# Fitting a minibinder to a bacterial NUDIX hydrolase

This site on a bacterial NUDIX hydrolase poses a mixed chemical problem. A strand offers backbone hydrogen bonds, proline-rich loops offer nonpolar surface, and charged side chains lie nearby, so a binder must cover greasy groups without stranding polar ones.

Target sequence: MDRGSARRRSAEVSNAKTYKNPTPTVDILIELEGHPGTLVFIERGNEPKGFALPGGFHDDGEFSIDAAVREAKEETQLDVTIDELFHVYSDPSRDPRKHTVSTVFIGHARGTPKGSDDAVRTIVCAPDALPGPLVFDHATIVADYVAYRSRGVRPPPRR

Starting minibinder, 65 residues: GLTLEQLKKISAYIYRYEDENELDFYIVYKIEPYVDDDGIDMARLTVTLMKGGKLYPDILDVNLA

Backbone model:
């Protein structure tokens, strides 16, 4: 009856039954209606501290686009309409906490952004008018976005 | 260009300005460093402020010294 061992025994060294995969995340380039040329950023309350695009970990059982809408709502209190799948960012070192892969969307919203528990403050600004550094690889994402909006050229596949 | 220390001063100014004036939020369109007539390092911010549901375009000058 009780096989309470084991699992495998614990234990065991066998990694064949568990795979170590990167953690999926989403980030959103939010364009606020009435304020062309700006993006909504957040200031992080947790490490790494600094500015970031709204975003977060993908939850089990949801589509990526729904994760983006949910994270935007949680962090900025905006109801975002997703317009485009922008690009995927998968540098294994992009997130100092763990190996993450971000699916990035462009969307738009109306209204007043407000902070939350994890996003202490929001700031709406032109990409080159942010008063501090972006964390993670978000500077690269924003640079790619600026190039896209100015020249219509999406970033190439990243290595 | 602006140094990290100067950017922190600008960020702190913006947040204090928002709190002290009870703004709904603000939008920063441009940050332009300059040196005033007395040789003081400054930043000029082109902004739009929202208070009481109304929008107010404005220029804020921030002392970086």
């Amino acid at each position: 009856m009780d096989r309470g061992s084991a699992r495998r025994r614990s234990a065991e060294v066998s990694n064949a039954k568990t795979y170590k995969n990167p953690t999926p995340t989403v980030d959103i380039l939010i364009e606020l209606e009435g304020h062309p040329g700006t993006l909504v950023f957040i200031e992080r309350g947790n490490e790494p501290k600094g500015f970031a695009l709204p975003g977060g970990f993908h939850d089990d059982g949801e589509f990526s686009i729904d994760a983006a809408v949910r994270e935007a709502k949680e962090e900025t209190q905006l109801d975002v309409t997703i317009d485009e799948l922008f690009h995927v960012y998968s540098d294994p070192s992009r997130d100092p906490r763990k190996h993450t892969v971000s699916t990035v969307f462009i969307g738009h919203a109306r209204g007043t952004p407000k902070g939350s528990d994890d996003a202490v403050r929001t700031i709406v600004c032109a990409p080159d008018a942010l008063p501090g550094p972006l964390v993670f690889d978000h500077a690269t994402i924003v640079a790619d976005y600026v190039a896209y909006r100015s020249r219509g050229v999406r970033p190439p596949p990243r290595r | 260009g602006l140094t990290l220390e100067q950017l922190k001063k600008i960020s702190a100014y913006i947040y204090r300005y928002e709190d002290e004036n009870e703004l709904d939020f603000y939008i920063v369109y441009k940050i332009e460093p300059y040196v005033d007539d007395d040789g003081i390092d400054m930043a000029r911010l082109t902004v739009t402020l929202m208070k009481g549901g109304k929008l107010y375009p404005d220029i804020l000058d921030v002392n970086l010294a």

All structures and outcomes here are computed predictions, and real binding may differ. Each trial modifies the incumbent, the best design so far. Residues are the binder's unless marked as the target's.

## Trial 1: I27T and Y29F

On the binder's first strand, Ile27 touches target His35 and Val124, while Tyr29 hydrogen-bonds to that histidine and rests on target Thr38. The predicted outcome for target engagement is essentially no change, so the starting design stays. Phe29 loses the hydrogen bond but Thr27 supplies one, possibly compensating.

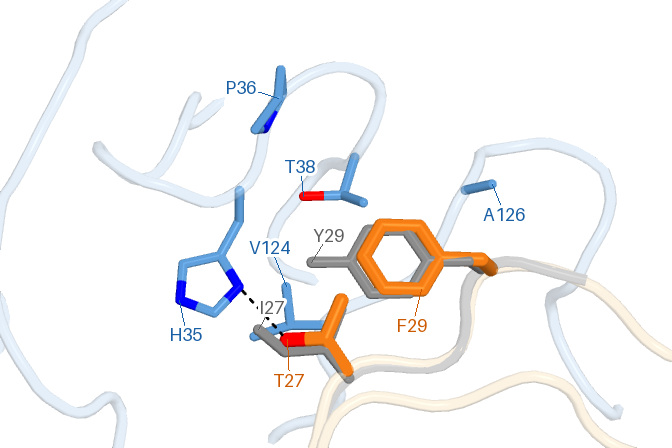
I27T and Y29F near target His35 and Thr38, with old side chains gray, new ones orange and target residues blue. Dashes in these pictures mark polar contacts in a single prediction; the description keeps to bonds found in a majority of the models.

## Trial 2: L7I and I31M

Leu7, in the first helix, lies against target Pro131 and Gly132; Ile31, on the first strand, meets target Ala129 and Pro131. Here the pair sharply lowers predicted binding. No reliable pose emerges, and either swap could spoil the fit around the proline.

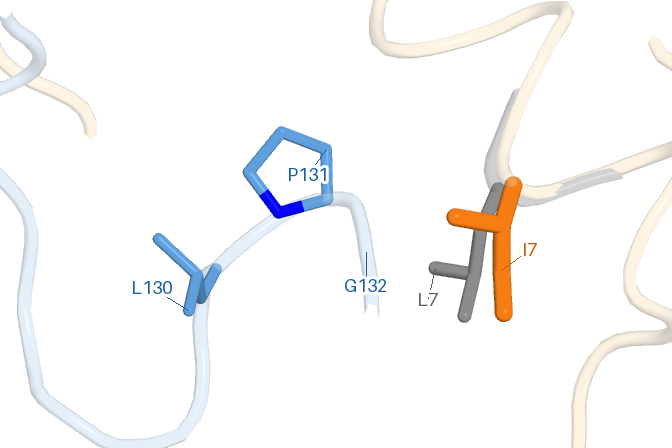
L7I overlaid on the earlier pose, near target Pro131 and Gly132.

## Trial 3: I27W

Ile27 sits against target His35 and Val124. After I27W, the expected affinity is much lower. The binder's placement becomes uncertain, probably because an indole is too bulky for this space.

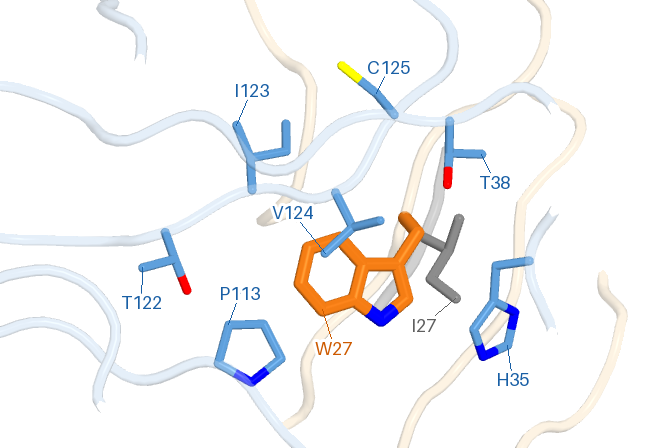
I27W overlaid on the earlier pose, near target His35 and Val124.

## Trial 4: S11Q and Y15Q

In the helix, Ser11 touches target Pro131, while Tyr15 hydrogen-bonds to target Glu43 and leans on target Arg121. The modelled outcome for engagement is a loss. The pose is unreliable; glutamine may replace the aromatic ring poorly, though neither swap is isolated.

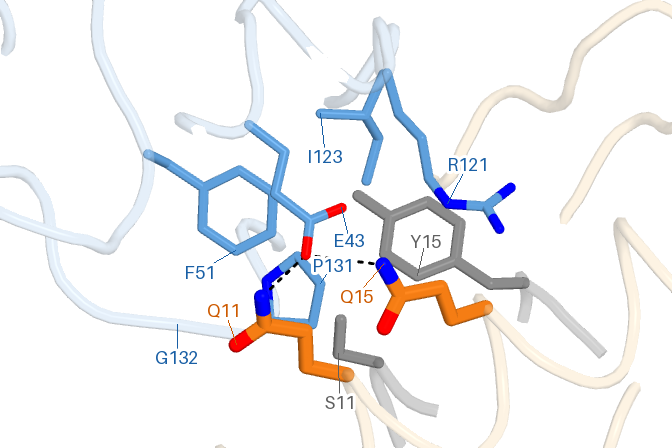
S11Q and Y15Q near target Glu43, Arg121 and Pro131.

## Trial 5: L7W and F25E

Leu7 contacts target Pro131 and Gly132, and Phe25, on the first strand, covers target Thr112 and Pro113. Here the swaps greatly lower computed binding. Without a trustworthy pose, crowding by tryptophan and a carboxylate against nonpolar surface both remain plausible causes.

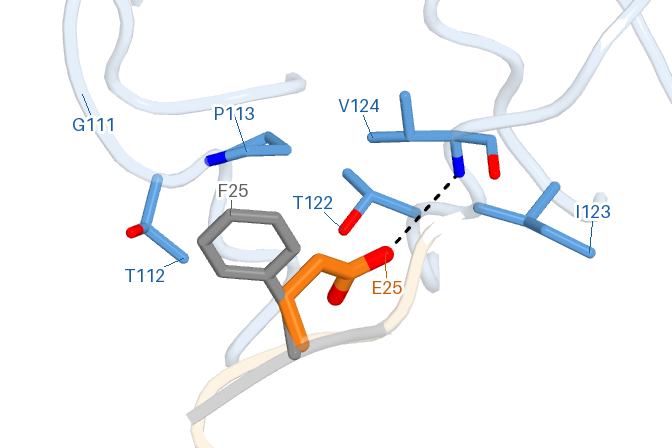
F25E near target Thr112 and Pro113.

## Trial 6: L7Q and I27V

Leu7 rests on target Pro131 and Gly132, and Ile27 on target His35 and Val124. After these swaps, predicted affinity is higher, and both carry forward. Gln7 keeps the loop contacts, while Val27 adds target Thr38. The smaller side chain may seat the strand better, but the credit cannot be divided.

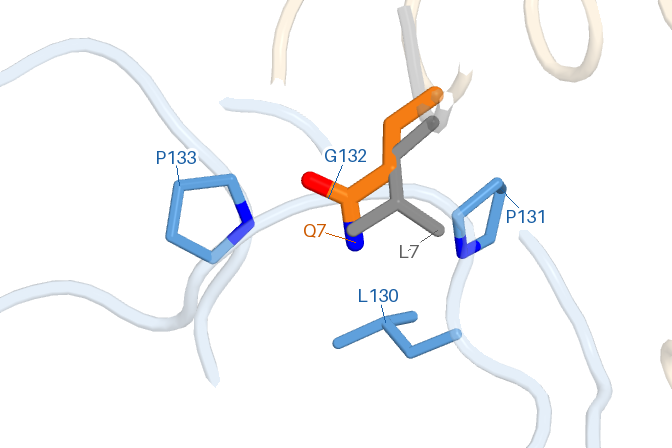
L7Q near target Pro131 and Gly132.

## Trial 7: Y15W, Y29I and I31F

Tyr15 and Tyr29 hydrogen-bond to target Glu43 and His35 respectively, and Ile31 touches target Ala129 and Pro131. The expected outcome for engagement is a large loss. No dependable pose results. Removing both hydroxyls while enlarging two side chains may upset polar pairing and shape together.

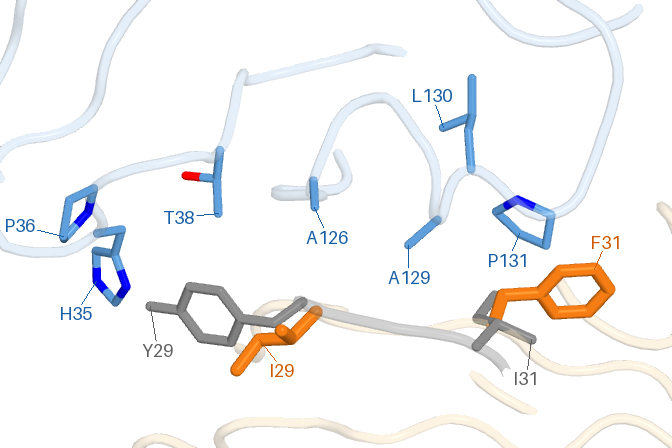
Y29I and I31F near target His35, Thr38 and Pro131.

## Trial 8: Y29Q

Tyr29 hydrogen-bonds to target His35 and lies on target Thr38. Here Y29Q lowers modelled binding. Gln29 only grazes target Ala126 and Ala129, and Tyr26 loses its packing against target Ile123, although Ile14 gains target Pro131. A flexible amide probably fills this space less well than a ring.

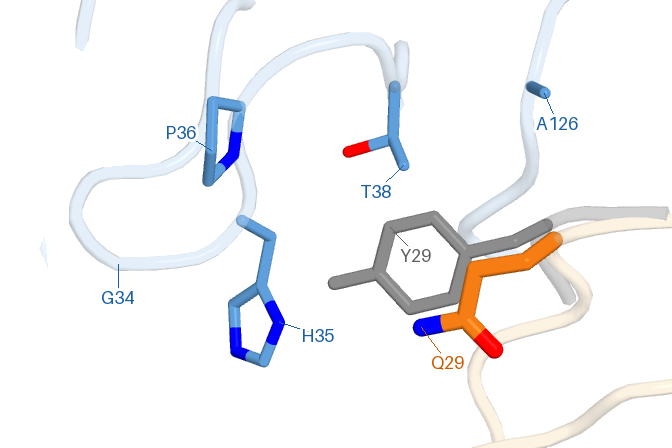
Y29Q near target His35, Thr38 and Ala126.

## Trial 9: S11V

Ser11 touches target Pro131. After S11V, computed affinity is higher, and the variant becomes the incumbent. Val11 keeps the proline and reaches target Phe51; its methyl groups likely suit these nonpolar rings better than a hydroxyl does.

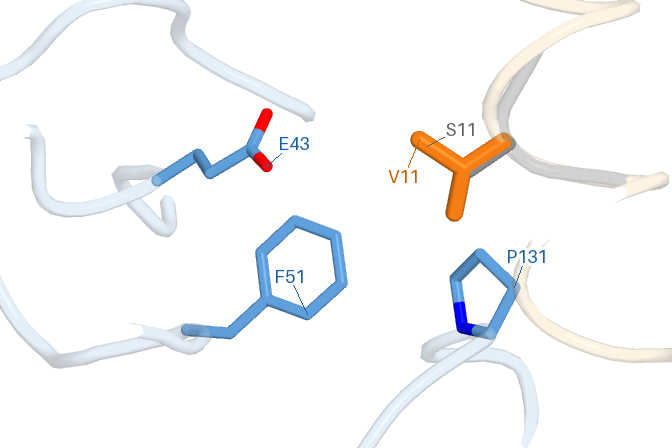
S11V near target Phe51 and Pro131.

## Trial 10: E18Q, F25W and L55T

Helix residue Glu18 forms a salt bridge with target Arg121. Phe25 now contacts target Leu32, His35, Thr112, Pro113 and Val124, and third-strand Leu55 touches the same histidine. The predicted outcome for engagement is a heavy loss.

Trp25 keeps those contacts and adds a hydrogen bond to target Thr112, but Gln18 holds the arginine by a hydrogen bond alone and Thr55 disengages. The lost charge pairing and packing may outweigh anything the indole adds.

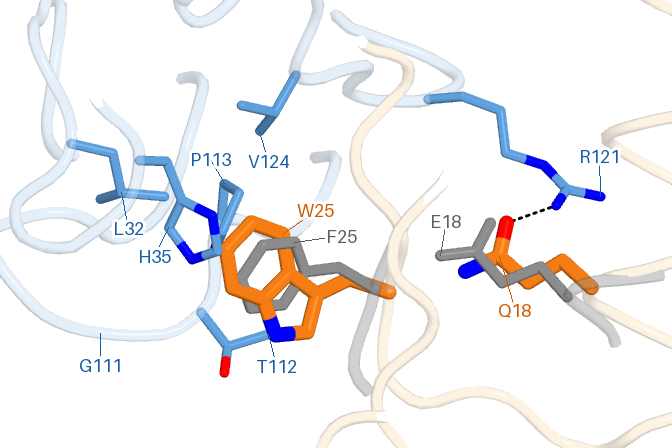
F25W and E18Q with target Thr112, Pro113 and Arg121.

## Trial 11: Q7I

Gln7 lies along target Pro131 and Gly132. Here Q7I strongly lowers expected binding. Ile7 retains only the proline, while Leu4, Ile10 and Ile31 lose target Pro133, Pro131 and Ala129 respectively. Since leucine and glutamine both fit, isoleucine's branch beside the backbone may be what unseats the helix.

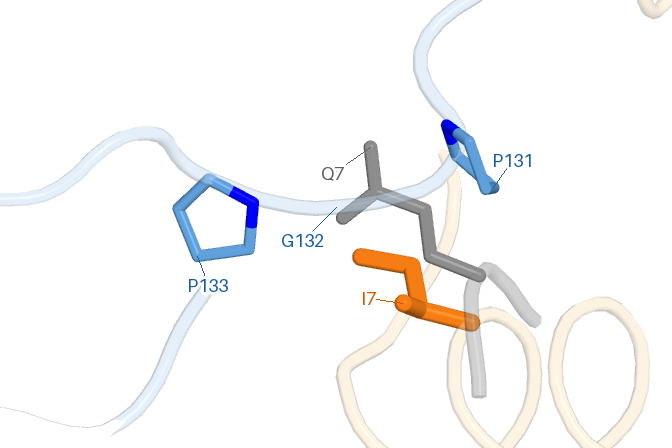
Q7I near target Pro131, Gly132 and Pro133.

## Trial 12: Q7F and E18K

Gln7 meets target Pro131 and Gly132, and Glu18 pairs with target Arg121. After these swaps, modelled affinity is far lower. Phe7 preserves the loop contacts, but Lys18 has no stable partner and Asp19 also loses its salt bridge to the arginine. Charge repulsion is a likely contributor.

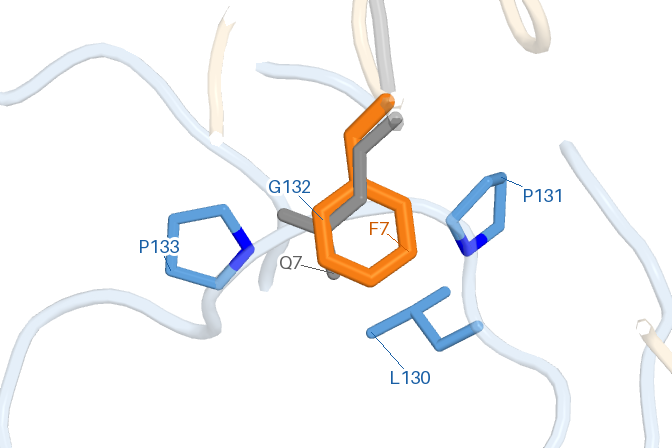
Q7F near target Pro131 and Gly132.

## Trial 13: F25Y

Phe25 nestles among target Leu32, His35, Thr112, Pro113 and Val124. The computed outcome for engagement is an improvement, and the swap is kept. Tyr25 gives up the valine but hydrogen-bonds to the histidine, which plausibly explains the gain.

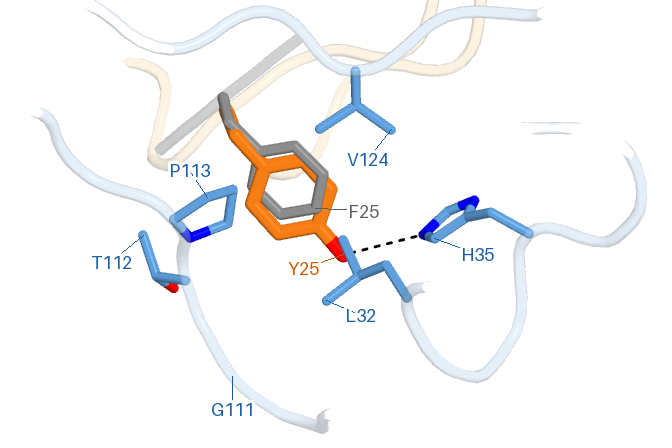
F25Y near target Leu32, His35 and Pro113.

## Trial 14: E18D, D19E and D24I

Glu18 and Asp19 both pair with target Arg121, while first-strand Asp24 skims target Thr112 and Pro113. Here the swaps steeply lower predicted binding.

None of the new residues holds a contact, and the binder shifts: Val11 leaves target Pro131 for target Arg121 and Ile123, and Tyr15 loses its bond to target Glu43. Acid placement may matter as well as charge, although D24I could also be responsible.

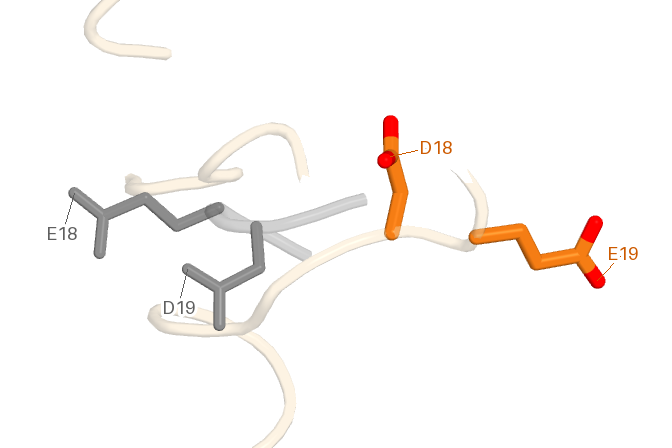
E18D and D19E, with the old binder overlaid on the new pose and no target residue near enough to draw.

## Trial 15: Y25F, Y26I and L55N

Tyr25 hydrogen-bonds to target His35, Leu55 packs against it, and first-strand Tyr26 brushes target Ile123 and Val124. After these swaps, expected affinity is higher, and all three carry forward.

Phe25 regains target Val124, which Ile26 only grazes. Asn55 disengages, while second-strand Met50 reaches target His35. Positions 25 and 29 both lose their hydrogen bonds to that histidine, so the contacts do not clearly explain the gain.

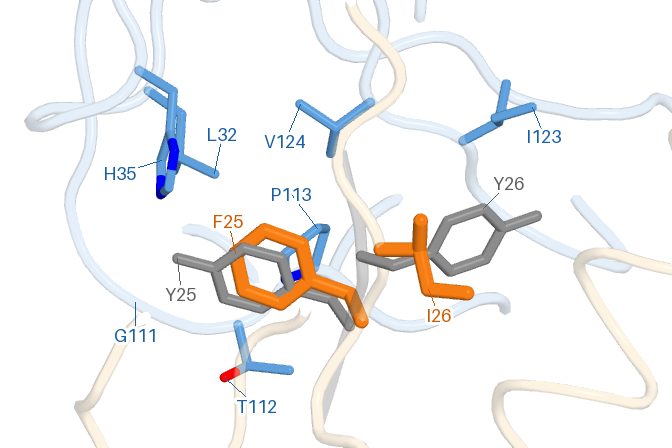
Y25F and Y26I near target His35, Ile123 and Val124.

## Trial 16: I10W and I26M

Helix residue Ile10 rests on target Pro131, and Ile26 lightly touches target Val124. The modelled outcome for engagement is a large loss. Trp10 adds target Ile123, Met26 stays peripheral and Tyr29 recovers its hydrogen bond, but Ile31 loses target Pro131. The indole may disturb packing around that proline.

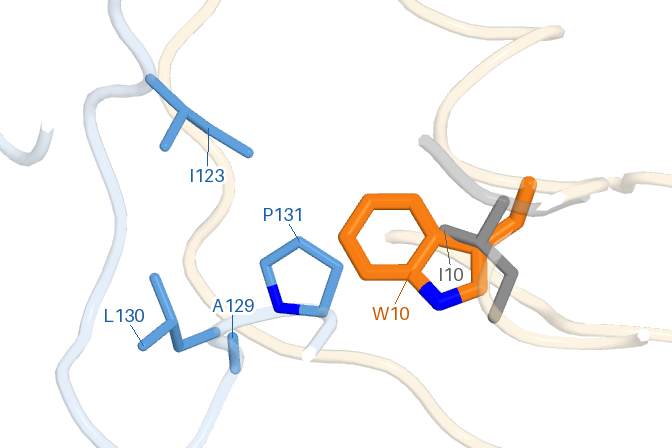
I10W near target Ile123 and Pro131.

## Trial 17: I14A, E18R and D19H

Helix residue Ile14 grazes target Ile123 and Pro131, while Glu18 and Asp19 bridge to target Arg121. Here the swaps greatly lower computed binding. None of the replacements keeps a lasting contact, and Tyr15 loses its backbone hydrogen bond to the arginine. Removing both acids and adding a positive charge probably contributes, despite new contacts along the strand.

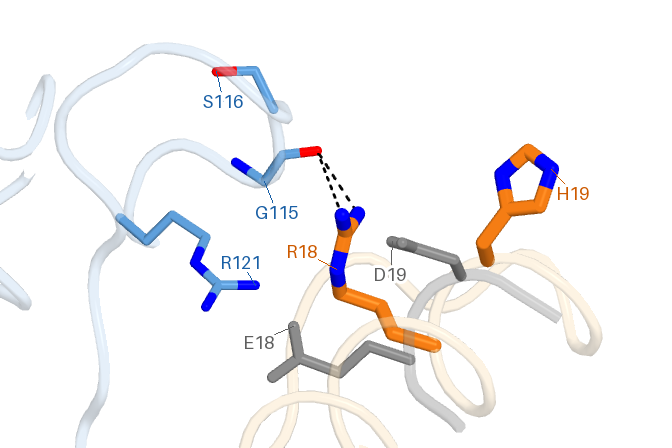
E18R and D19H near target Arg121.

## What this target wants

The best design comes from trial 15, with predicted binding far better than the start. It carries L7Q, S11V, Y26I, I27V and L55N.

Final sequence: GLTLEQQKKIVAYIYRYEDENELDFIVVYKIEPYVDDDGIDMARLTVTLMKGGKNYPDILDVNLA

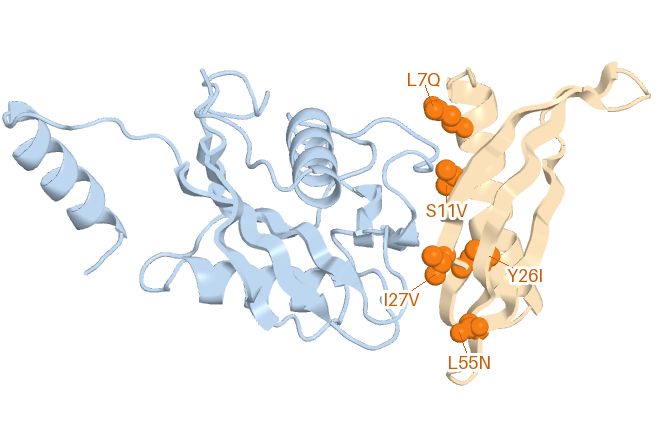
The final complex, with the target pale blue, the binder pale orange and side chains that differ from the start as orange spheres.

The predictions favor a binder strand paired through the backbone of Val28 to target Val124 and Ala126. Around target His35 and Thr38, they favor phenylalanine or tyrosine at 25 (tyrosine wins the direct comparison), a compact residue at 27 and an aromatic ring at 29.

At the target's Pro131 loop, the favored arrangement is valine at 11, glutamine at 7 and moderate aliphatic side chains at 4, 10 and 31. At the charged patch, Tyr15 bonds to target Glu43, while Glu18 and Asp19 pair with target Arg121.

Single swaps argue against tryptophan at 27, isoleucine at 7 and glutamine at 29. Combined swaps suggest, less firmly, avoiding charge at 25, extra bulk at 10 or 31, and any disturbance of the acidic pair.